Designing an antibody Fv against a bacterial HicB-like antitoxin

How can a binder cover a greasy surface while satisfying the charged and polar groups around it? That is the problem at this site on a bacterial HicB-like antitoxin domain-containing protein, where a helical face mixes aromatic, aliphatic and acidic side chains beside a strand and loops.

Target sequence: MGKTRAYKVIFEPAEEGGYTVYVPSLPGCISEGDTYEEALANVKEAIKGWIEVSEQFGDEIPQSDVIVDVVEISLSDEQTA

Starting Fv: VH: QVQLVESGGGVVQPGRSLRLSCAASGFTFSNYHMHWIRQSPGKGLEWVAIIAFGGGRKYYADSVKGRFTISRDNSKNTLYLQMNSLRAEDTAVYYCAKQKEYFRISSNGMDVWGQGTTVTVSS VL: DIQMTQSPSTLSTSVGDRVTITCRASQSVDDKLAWYQQKPGKAPKLLIYKASSLESGVPSRFSGSGSGTEFTLTISSLQPDDFATYYCQQDLKGYTFGQGTKLEIK

Here is the predicted structure of the unmutated complex.
Amino acid sequence: MGKTRAYKVIFEPAEEGGYTVYVPSLPGCISEGDTYEEALANVKEAIKGWIEVSEQFGDEIPQSDVIVDVVEISLSDEQTA
Amino acid sequence: QVQLVESGGGVVQPGRSLRLSCAASGFTFSNYHMHWIRQSPGKGLEWVAIIAFGGGRKYYADSVKGRFTISRDNSKNTLYLQMNSLRAEDTAVYYCAKQKEYFRISSNGMDVWGQGTTVTVSS
Amino acid sequence: DIQMTQSPSTLSTSVGDRVTITCRASQSVDDKLAWYQQKPGKAPKLLIYKASSLESGVPSRFSGSGSGTEFTLTISSLQPDDFATYYCQQDLKGYTFGQGTKLEIK
Repeated sequence: MGKTRAYKVIFEPAEEGGYTVYVPSLPGCISEGDTYEEALANVKEAIKGWIEVSEQFGDEIPQSDVIVDVVEISLSDEQTA
Repeated sequence: QVQLVESGGGVVQPGRSLRLSCAASGFTFSNYHMHWIRQSPGKGLEWVAIIAFGGGRKYYADSVKGRFTISRDNSKNTLYLQMNSLRAEDTAVYYCAKQKEYFRISSNGMDVWGQGTTVTVSS
Repeated sequence: DIQMTQSPSTLSTSVGDRVTITCRASQSVDDKLAWYQQKPGKAPKLLIYKASSLESGVPSRFSGSGSGTEFTLTISSLQPDDFATYYCQQDLKGYTFGQGTKLEIK
């Protein structure tokens, strides 16, 4: 294999199990699976397909440059009179 | 079974608009790239447009760029072609077609085509 | 754009003959080439993809070969069902069909 590219992916658990996975830097690149491993395999194929269309039409391929962070907020309960 | 059915063709005057639909069934529509192809007696097969899985990436033949818009509604399993500013040379049978493999286009061809819908543009 | 030129445009032939149809690309398309068969009043049917891979359900008398700029579709022993028009298509850069080759009864 000549080169490797890396993309950050977001797994969203489904209520009945399984995952939906999307790729923030590649608009419309989304997949799913019944298990984590299946969803991961599917998103890899979706990324490859997304890139193939860009290459086919000579478009620039986005880099994975998003930052994922955790933000804490405080919520208060207030009683009204 | 996998099936594609086009509709919306008809006879229209030059400069008018027409919207084609393609109803899909028997496969997970949202995972596949979808195409419109047209065929006229004098010009044979001509690729018109592709819309990628997910619906955000769209590409057109130069002959229709700026006048035609491909779209999809994955919740309704339906592909569309909005055709504006129609010209006599747009007269053709219009096919929708499915890319063979989901997600990928690694030279795997278009394996399922609809029966086509006829568009005639004449005065 | 990559232009695809087929030859011959029309071929008159007989059942049992070996048939070869040629497709030439104006620039290299690697192995990104498909062949389609079309009968009158019907949509095209995929025969060959990736230059030489046979689509499921297509008879083994069909084969494809070539890479780069020159490709061939071969029918080893023509059957009555094979009289149709054949199109090549590249998909390396956009999508371009050849003009077609009509296969007729002699």

The structures and outcomes here are computed rather than measured, so read every effect on binding as a prediction. Numbering runs sequentially along each chain. Binder residues are marked VH or VL, and all others belong to the target.

1. Is isoleucine in place of VH Phe103, with methionine in place of VH Arg57, neutral for binding? No, the pair is predicted to be detrimental. Methionine lies against target Trp50, Val53 and Ser54 but gives up arginine's salt bridge to Asp59 and hydrogen bond to Ser54. Isoleucine still meets Glu45 and Ala46 but no longer reaches Ser31 or Asn42. Either loss could be responsible.

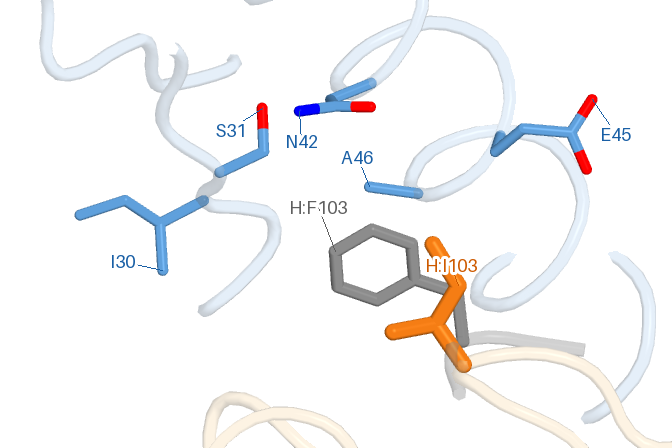
Isoleucine (orange) in place of VH Phe103 (gray), with target Ser31, Asn42, Glu45 and Ala46 in blue. In every panel, a dashed line is a polar contact in that particular model; only those that persist from model to model count as bonds in the text.

2. Does the variant with tryptophan in place of VH Phe53 and valine in place of VH Tyr59 bind less well than the best design so far? Yes, it is predicted to bind far less well. Phenylalanine rests against target Cys29, Ala46 and Trp50, while tyrosine covers Val53 and Phe57 and hydrogen-bonds to Asp59. The variant cannot be placed reliably on the target, so its contacts are unknown.

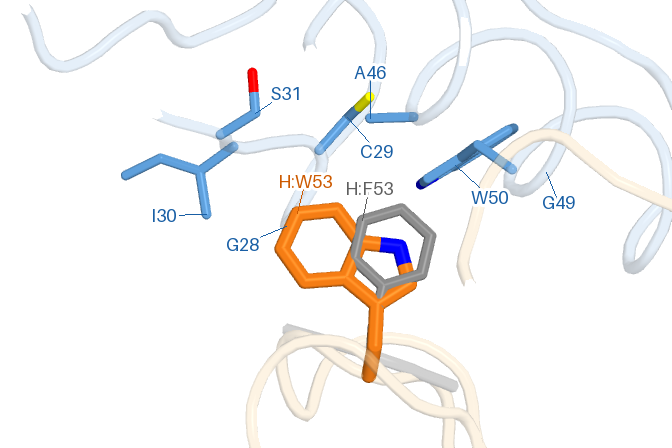
Tryptophan in place of VH Phe53, overlaid on the earlier pose near target Cys29, Ala46 and Trp50.

3. Does binding survive tyrosine in place of VL Leu92 and arginine in place of VL Lys93? Yes, predicted binding is about the same, and the starting design stays. Both positions only graze target Gln56 before and after, with arginine also brushing Glu55. Such marginal contact probably leaves these side chains little influence.

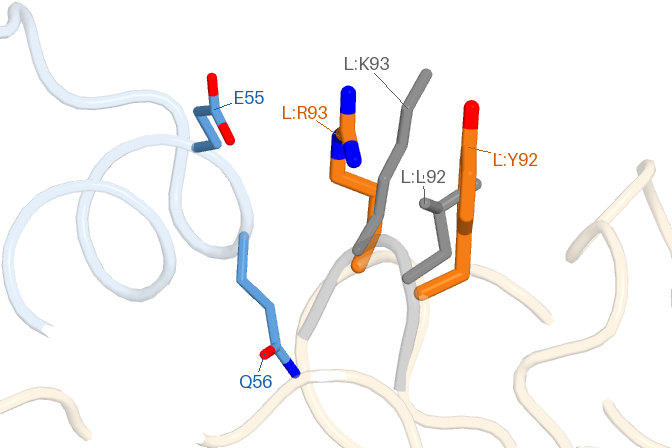
Tyrosine in place of VL Leu92 and arginine in place of VL Lys93, near target Glu55 and Gln56.

4. Do leucine in place of VH Ala52 and alanine in place of VL Leu92 give a binder at least as good as the best design so far? Yes, the variant is predicted to surpass it, and both swaps are kept. VH Ala52 has no lasting contact, whereas leucine reaches target Trp50 and Val53. VL position 92 still only skims Gln56. Added hydrophobic burial is the likelier cause, though neither swap is tested alone.

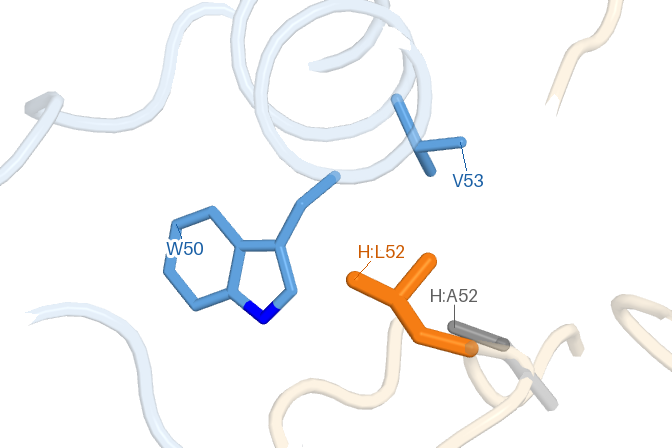
Leucine in place of VH Ala52, beside target Trp50 and Val53.

5. Would the variant with lysine in place of VH Gly54 and tyrosine in place of VH Arg104 bind better or worse? Far worse, by prediction, and no dependable bound arrangement emerges. Arginine forms salt bridges with target Glu45 and Glu52, which uncharged tyrosine cannot do. Glycine just brushes Gly28, where lysine may lack room.

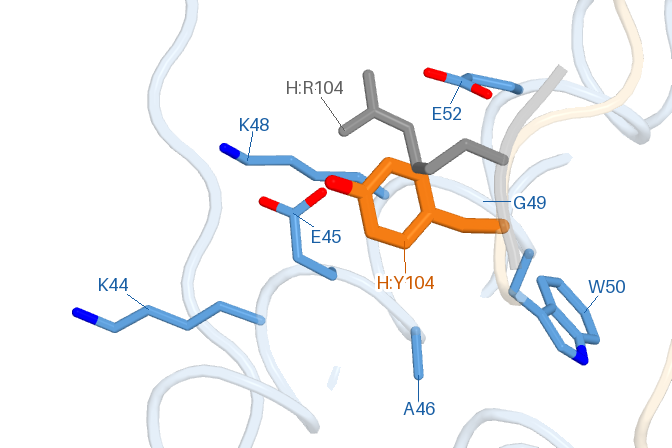
Tyrosine in place of VH Arg104, overlaid on the earlier pose near target Glu45, Lys48 and Glu52.

6. Is it neutral to put glycine in place of VH His33, leucine in place of VH Tyr59 and tyrosine in place of VH Phe103? No, predicted binding suffers. Glycine loses histidine's contact with target Val53. Leucine holds Val53 and Phe57 but has no hydroxyl for the hydrogen bonds to Ser54 and Asp59. The new tyrosine keeps phenylalanine's contacts and adds Asn42, so the other swaps look more suspect.

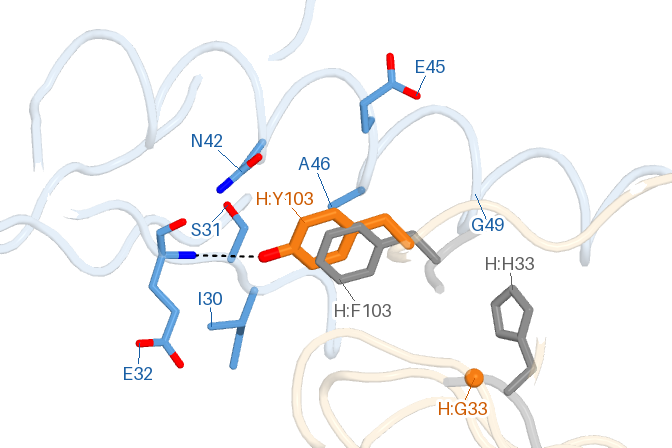
Tyrosine in place of VH Phe103 and glycine in place of VH His33, with target Ser31, Asn42 and Glu45.

7. With tyrosine in place of VH Phe53, tryptophan in place of VH Phe103 and tyrosine in place of VH Arg104, does the Fv bind less well? Yes, the predicted drop is large. VH Tyr53 trades packing against target Cys29, Ala46 and Trp50 for a hydrogen bond to the Ile30 backbone. Tryptophan retains only Ser31, and VH Tyr104 touches Glu45 without arginine's salt bridges. Lost packing and lost charge pairing may both contribute.

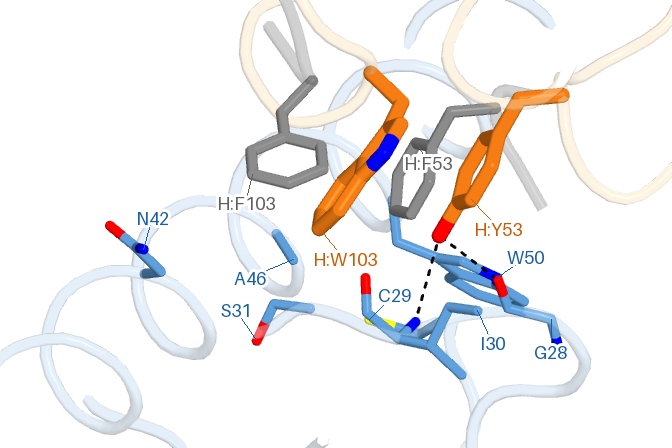
Tryptophan in place of VH Phe103 and tyrosine in place of VH Phe53, near target Ile30, Ser31 and Ala46.

8. Does binding survive tyrosine in place of VH Phe103 and leucine in place of VL Asp91? Yes, and it is predicted to improve, so both swaps carry forward. The ring stays on target Glu45 and Ala46 and exchanges Ser31 for Asn42. Leucine preserves aspartate's backbone hydrogen bond to Gln56. Removing a negative charge near an acidic surface may help, but the contacts do not clearly explain the gain.

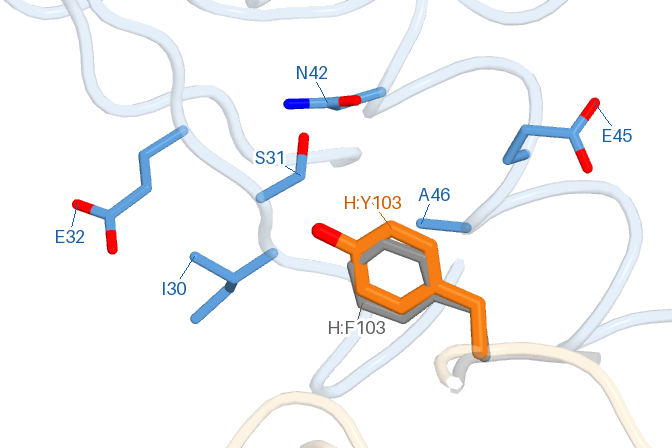
Tyrosine in place of VH Phe103, beside target Asn42, Glu45 and Ala46.

9. With isoleucine in place of VH Gly56, lysine in place of VH Arg57 and glycine in place of VH Ile105, does the Fv at least match the best design so far? Yes, it is predicted to do better, and all three swaps are kept. Isoleucine settles against target Pro27 and Gly28, which glycine hardly reaches. Lysine keeps the Trp50 contact and Asp59 salt bridge, though hydrogen bonds to Ser54 and the Glu60 backbone go. VH Gly105 sheds packing against Glu52 and Val53 but retains the backbone hydrogen bond to Glu52. The new loop contact plausibly outweighs these losses.

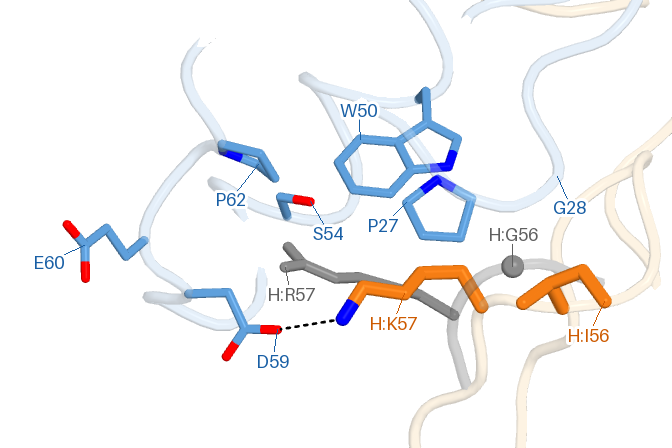
Lysine in place of VH Arg57 and isoleucine in place of VH Gly56, near target Pro27, Gly28, Trp50 and Asp59.

10. Would the variant with threonine in place of VH Ser106 and histidine in place of VL Leu91 bind the target better or worse than the best design so far? Worse, according to the prediction. Both positions keep their backbone hydrogen bonds, but threonine lacks serine's side-chain bonds to target Glu52 and Gln56. Its extra methyl group may stop the hydroxyl from lining up.

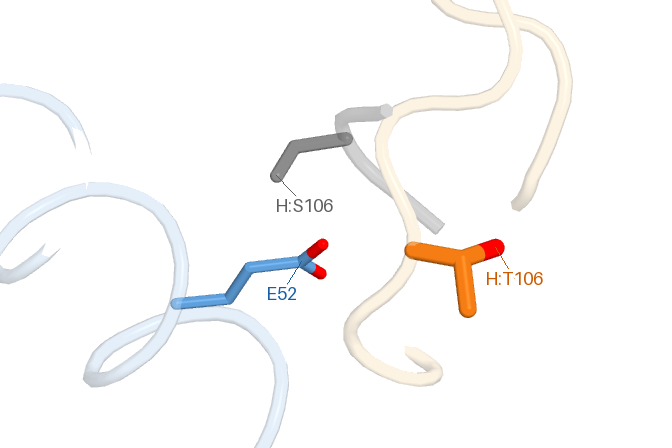
Threonine in place of VH Ser106 near target Glu52, with the old binder overlaid on the new pose.

11. Is proline in place of VH Gly54, with phenylalanine in place of VH Ser106, a neutral change? No, it is predicted to be strongly detrimental. Proline presses against target Gly28 and Ile30, which glycine only grazes. Phenylalanine lies against Gly49, Glu52 and Val53 but forfeits serine's side-chain hydrogen bonds. VH His33, Ile50 and Leu52 each lose contact with target Val53 or Trp50, suggesting that the added bulk disturbs the fit.

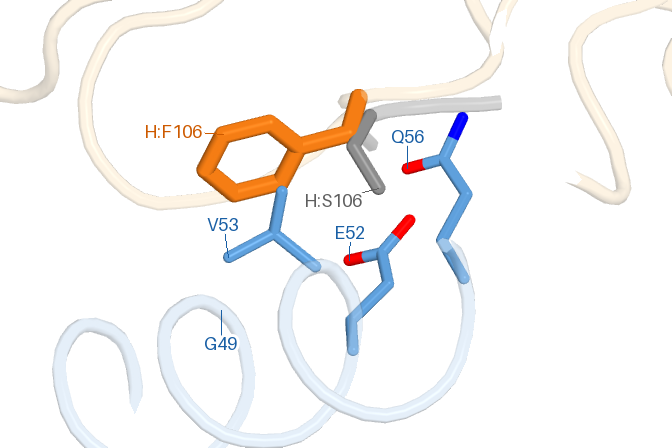
Phenylalanine in place of VH Ser106, beside target Gly49, Glu52, Val53 and Gln56.

12. Does the variant with tyrosine in place of VH His33 and glycine in place of VH Ile50 bind less well? Yes, its computed binding is weaker. Tyrosine touches target Val53 as histidine does, but glycine abandons isoleucine's contacts with Val53 and Phe57, probably leaving a gap in the hydrophobic patch. VH Ser106 also loses its hydrogen bonds to Glu52.

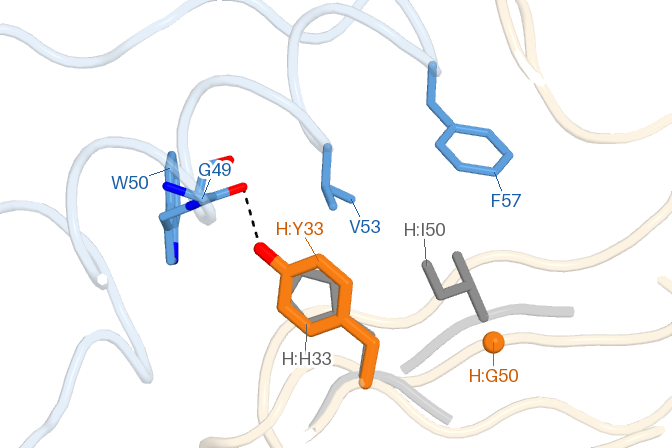
Tyrosine in place of VH His33 and glycine in place of VH Ile50, near target Val53 and Phe57.

13. Does binding survive histidine in place of VH Tyr59 and serine in place of VH Tyr103 intact? No, it is predicted to weaken. Histidine keeps target Phe57 and the hydrogen bond to Asp59 but loses Val53. Serine stays on Glu45 and gains a backbone hydrogen bond with Gly49, yet relinquishes Ser31, Asn42 and Ala46. Hydrogen bonding apparently does not make up for the uncovered surface.

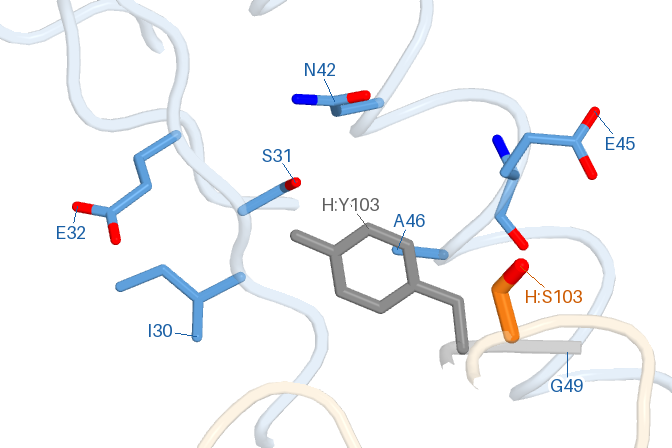
Serine in place of VH Tyr103, near target Ser31, Asn42, Glu45 and Gly49.

14. Do phenylalanine in place of VH Ile50, tryptophan in place of VH Tyr59 and aspartate in place of VH Ser107 meet the bar set by the best design so far? No, predicted binding falls short. The larger side chains retain the old contacts, with tryptophan adding target Ser54, while aspartate loses serine's faint touch on Gln56. VH Gly105 and Ser106 lose their hydrogen bonds to target Glu52, perhaps because that glutamate repels the new aspartate.

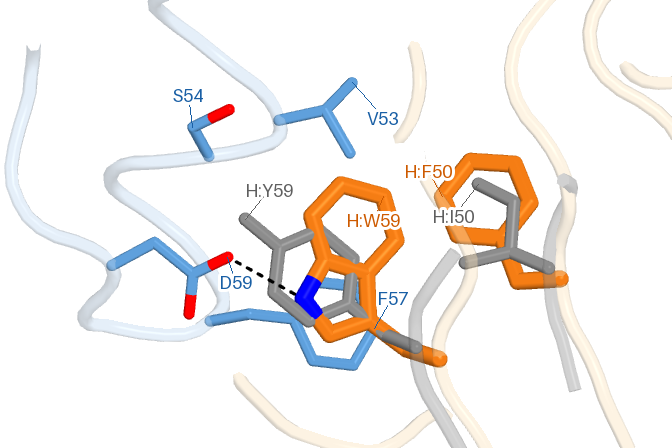
Tryptophan in place of VH Tyr59 and phenylalanine in place of VH Ile50, near target Val53, Phe57 and Asp59.

15. Would the Fv bind better or worse with glutamine in place of VH Gly54 and valine in place of VL Ala92? It is predicted to bind far worse, with no trustworthy placement on the target. Glycine lightly touches target Gly28 and Ile30, and alanine skims Gln56. VL position 92 has accepted other side chains, whereas each replacement of VH Gly54 accompanies a large drop, hinting that glycine's small size or flexibility matters.

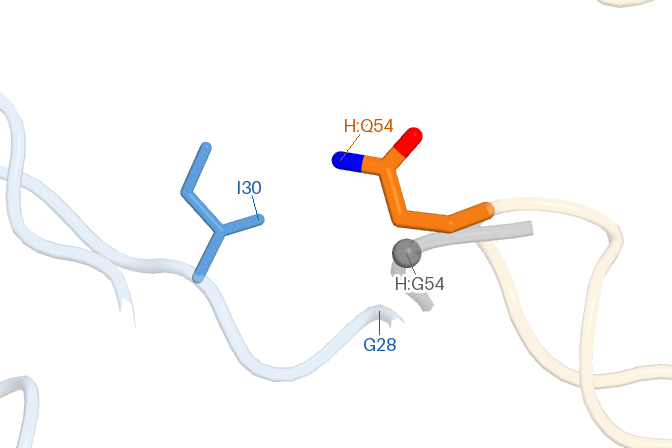
Glutamine in place of VH Gly54, near target Gly28 and Ile30.

16. Is asparagine in place of VH Arg104, with valine in place of VL Gly94, neutral for binding? Yes, roughly neutral by prediction, and neither swap is kept. Asparagine replaces the salt bridge to target Glu45 with hydrogen bonds to Glu45 and the Gly49 backbone, and removes a positive charge near Lys48. Valine keeps the backbone bond with Gln56 and adds contact with Phe57. Gains and losses may cancel.

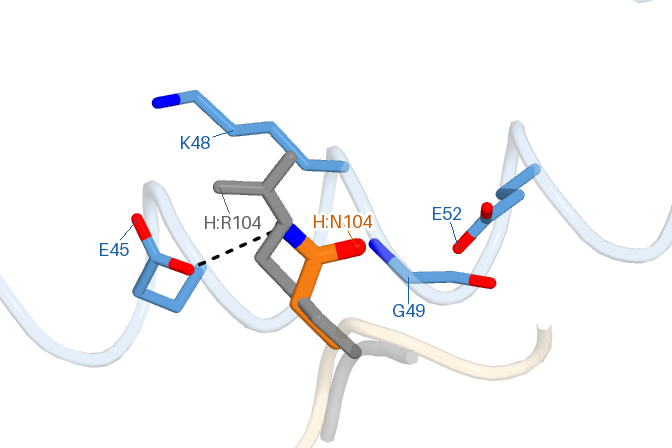
Asparagine in place of VH Arg104, beside target Glu45, Lys48 and Gly49.

17. Does the variant with methionine in place of VH Phe53 and leucine in place of VH Ile56 bind less well? Yes, modelled binding declines. Leucine covers target Pro27 and Gly28 as isoleucine does, while methionine keeps Ala46 but moves from Cys29 to Ile30. VH Ser106 loses its bonds to Glu52, and VH His33 leaves Val53, so the cost may lie in a wider shift.

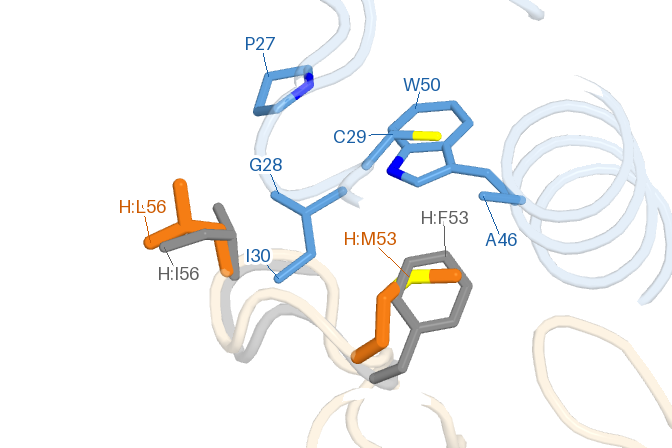
Methionine in place of VH Phe53 and leucine in place of VH Ile56, near target Pro27, Cys29, Ile30 and Ala46.

18. Does binding survive aspartate in place of VH Tyr103 and isoleucine in place of VL Leu91 intact? No, it is expected to weaken. Isoleucine preserves the backbone bond to target Gln56. Aspartate, however, loses tyrosine's spread over Ser31, Asn42, Glu45 and Ala46 and scarcely meets Glu45 and Glu52, which likely repel it. The neighbouring VH Arg104 loses its salt bridge too.

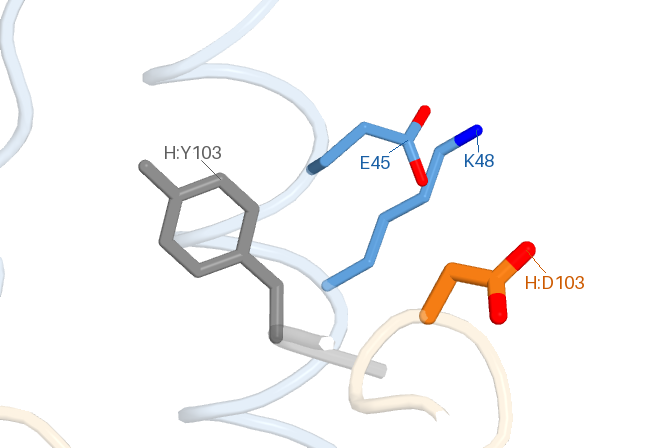
Aspartate in place of VH Tyr103 near target Glu45 and Lys48, with the old binder overlaid on the new pose.

The best design overall comes from trial 9 and includes the swaps from trials 4 and 8. It carries VH Leu52, Ile56, Lys57, Tyr103 and Gly105, with VL Leu91 and Ala92. It is predicted to bind far better than the start, and its interface is modelled with confidence.

Final Fv: VH: QVQLVESGGGVVQPGRSLRLSCAASGFTFSNYHMHWIRQSPGKGLEWVAIILFGGIKKYYADSVKGRFTISRDNSKNTLYLQMNSLRAEDTAVYYCAKQKEYYRGSSNGMDVWGQGTTVTVSS VL: DIQMTQSPSTLSTSVGDRVTITCRASQSVDDKLAWYQQKPGKAPKLLIYKASSLESGVPSRFSGSGSGTEFTLTISSLQPDDFATYYCQQLAKGYTFGQGTKLEIK

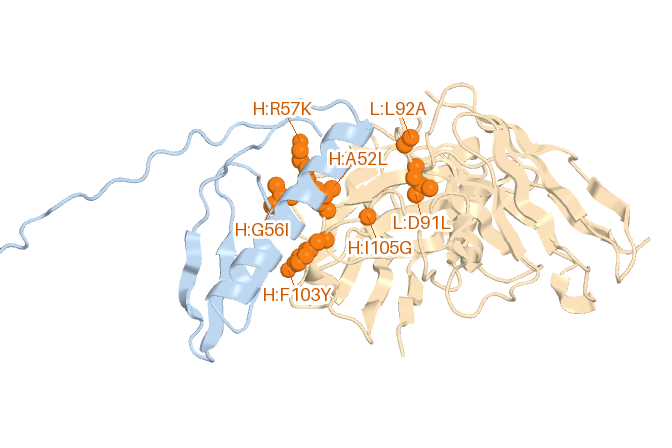
The final complex, with the target pale blue, the binder pale orange and side chains that differ from the start as orange spheres.

What does this target want? Because the swaps come in groups, preferences at single positions are inferences. The predictions favor hydrophobic cover over target Trp50, Val53 and Phe57, supplied by VH Trp47, Ile50, Leu52 and Tyr59 and VL Tyr95. Alongside it, they favor phenylalanine at VH 53 against Cys29 and Ala46, isoleucine at VH 56 against Pro27 and Gly28, and a tyrosine or phenylalanine ring at VH 103 over Glu45 and Ala46.

Around that patch, the predictions favor a positive side chain at VH 57 for target Asp59, serine at VH 106 for Glu52 and Gln56, and a hydrogen-bond donor such as arginine or asparagine at VH 104 for Glu45. Backbone groups at VH 105, VL 91 and VL 94 help hold Glu52 and Gln56. The predictions disfavor replacing VH Gly54, Phe53 or Tyr59, stripping bulk from VH 50 or 103, putting tyrosine at VH 104, enlarging VH Ser106, and adding acidic side chains near the target's glutamates.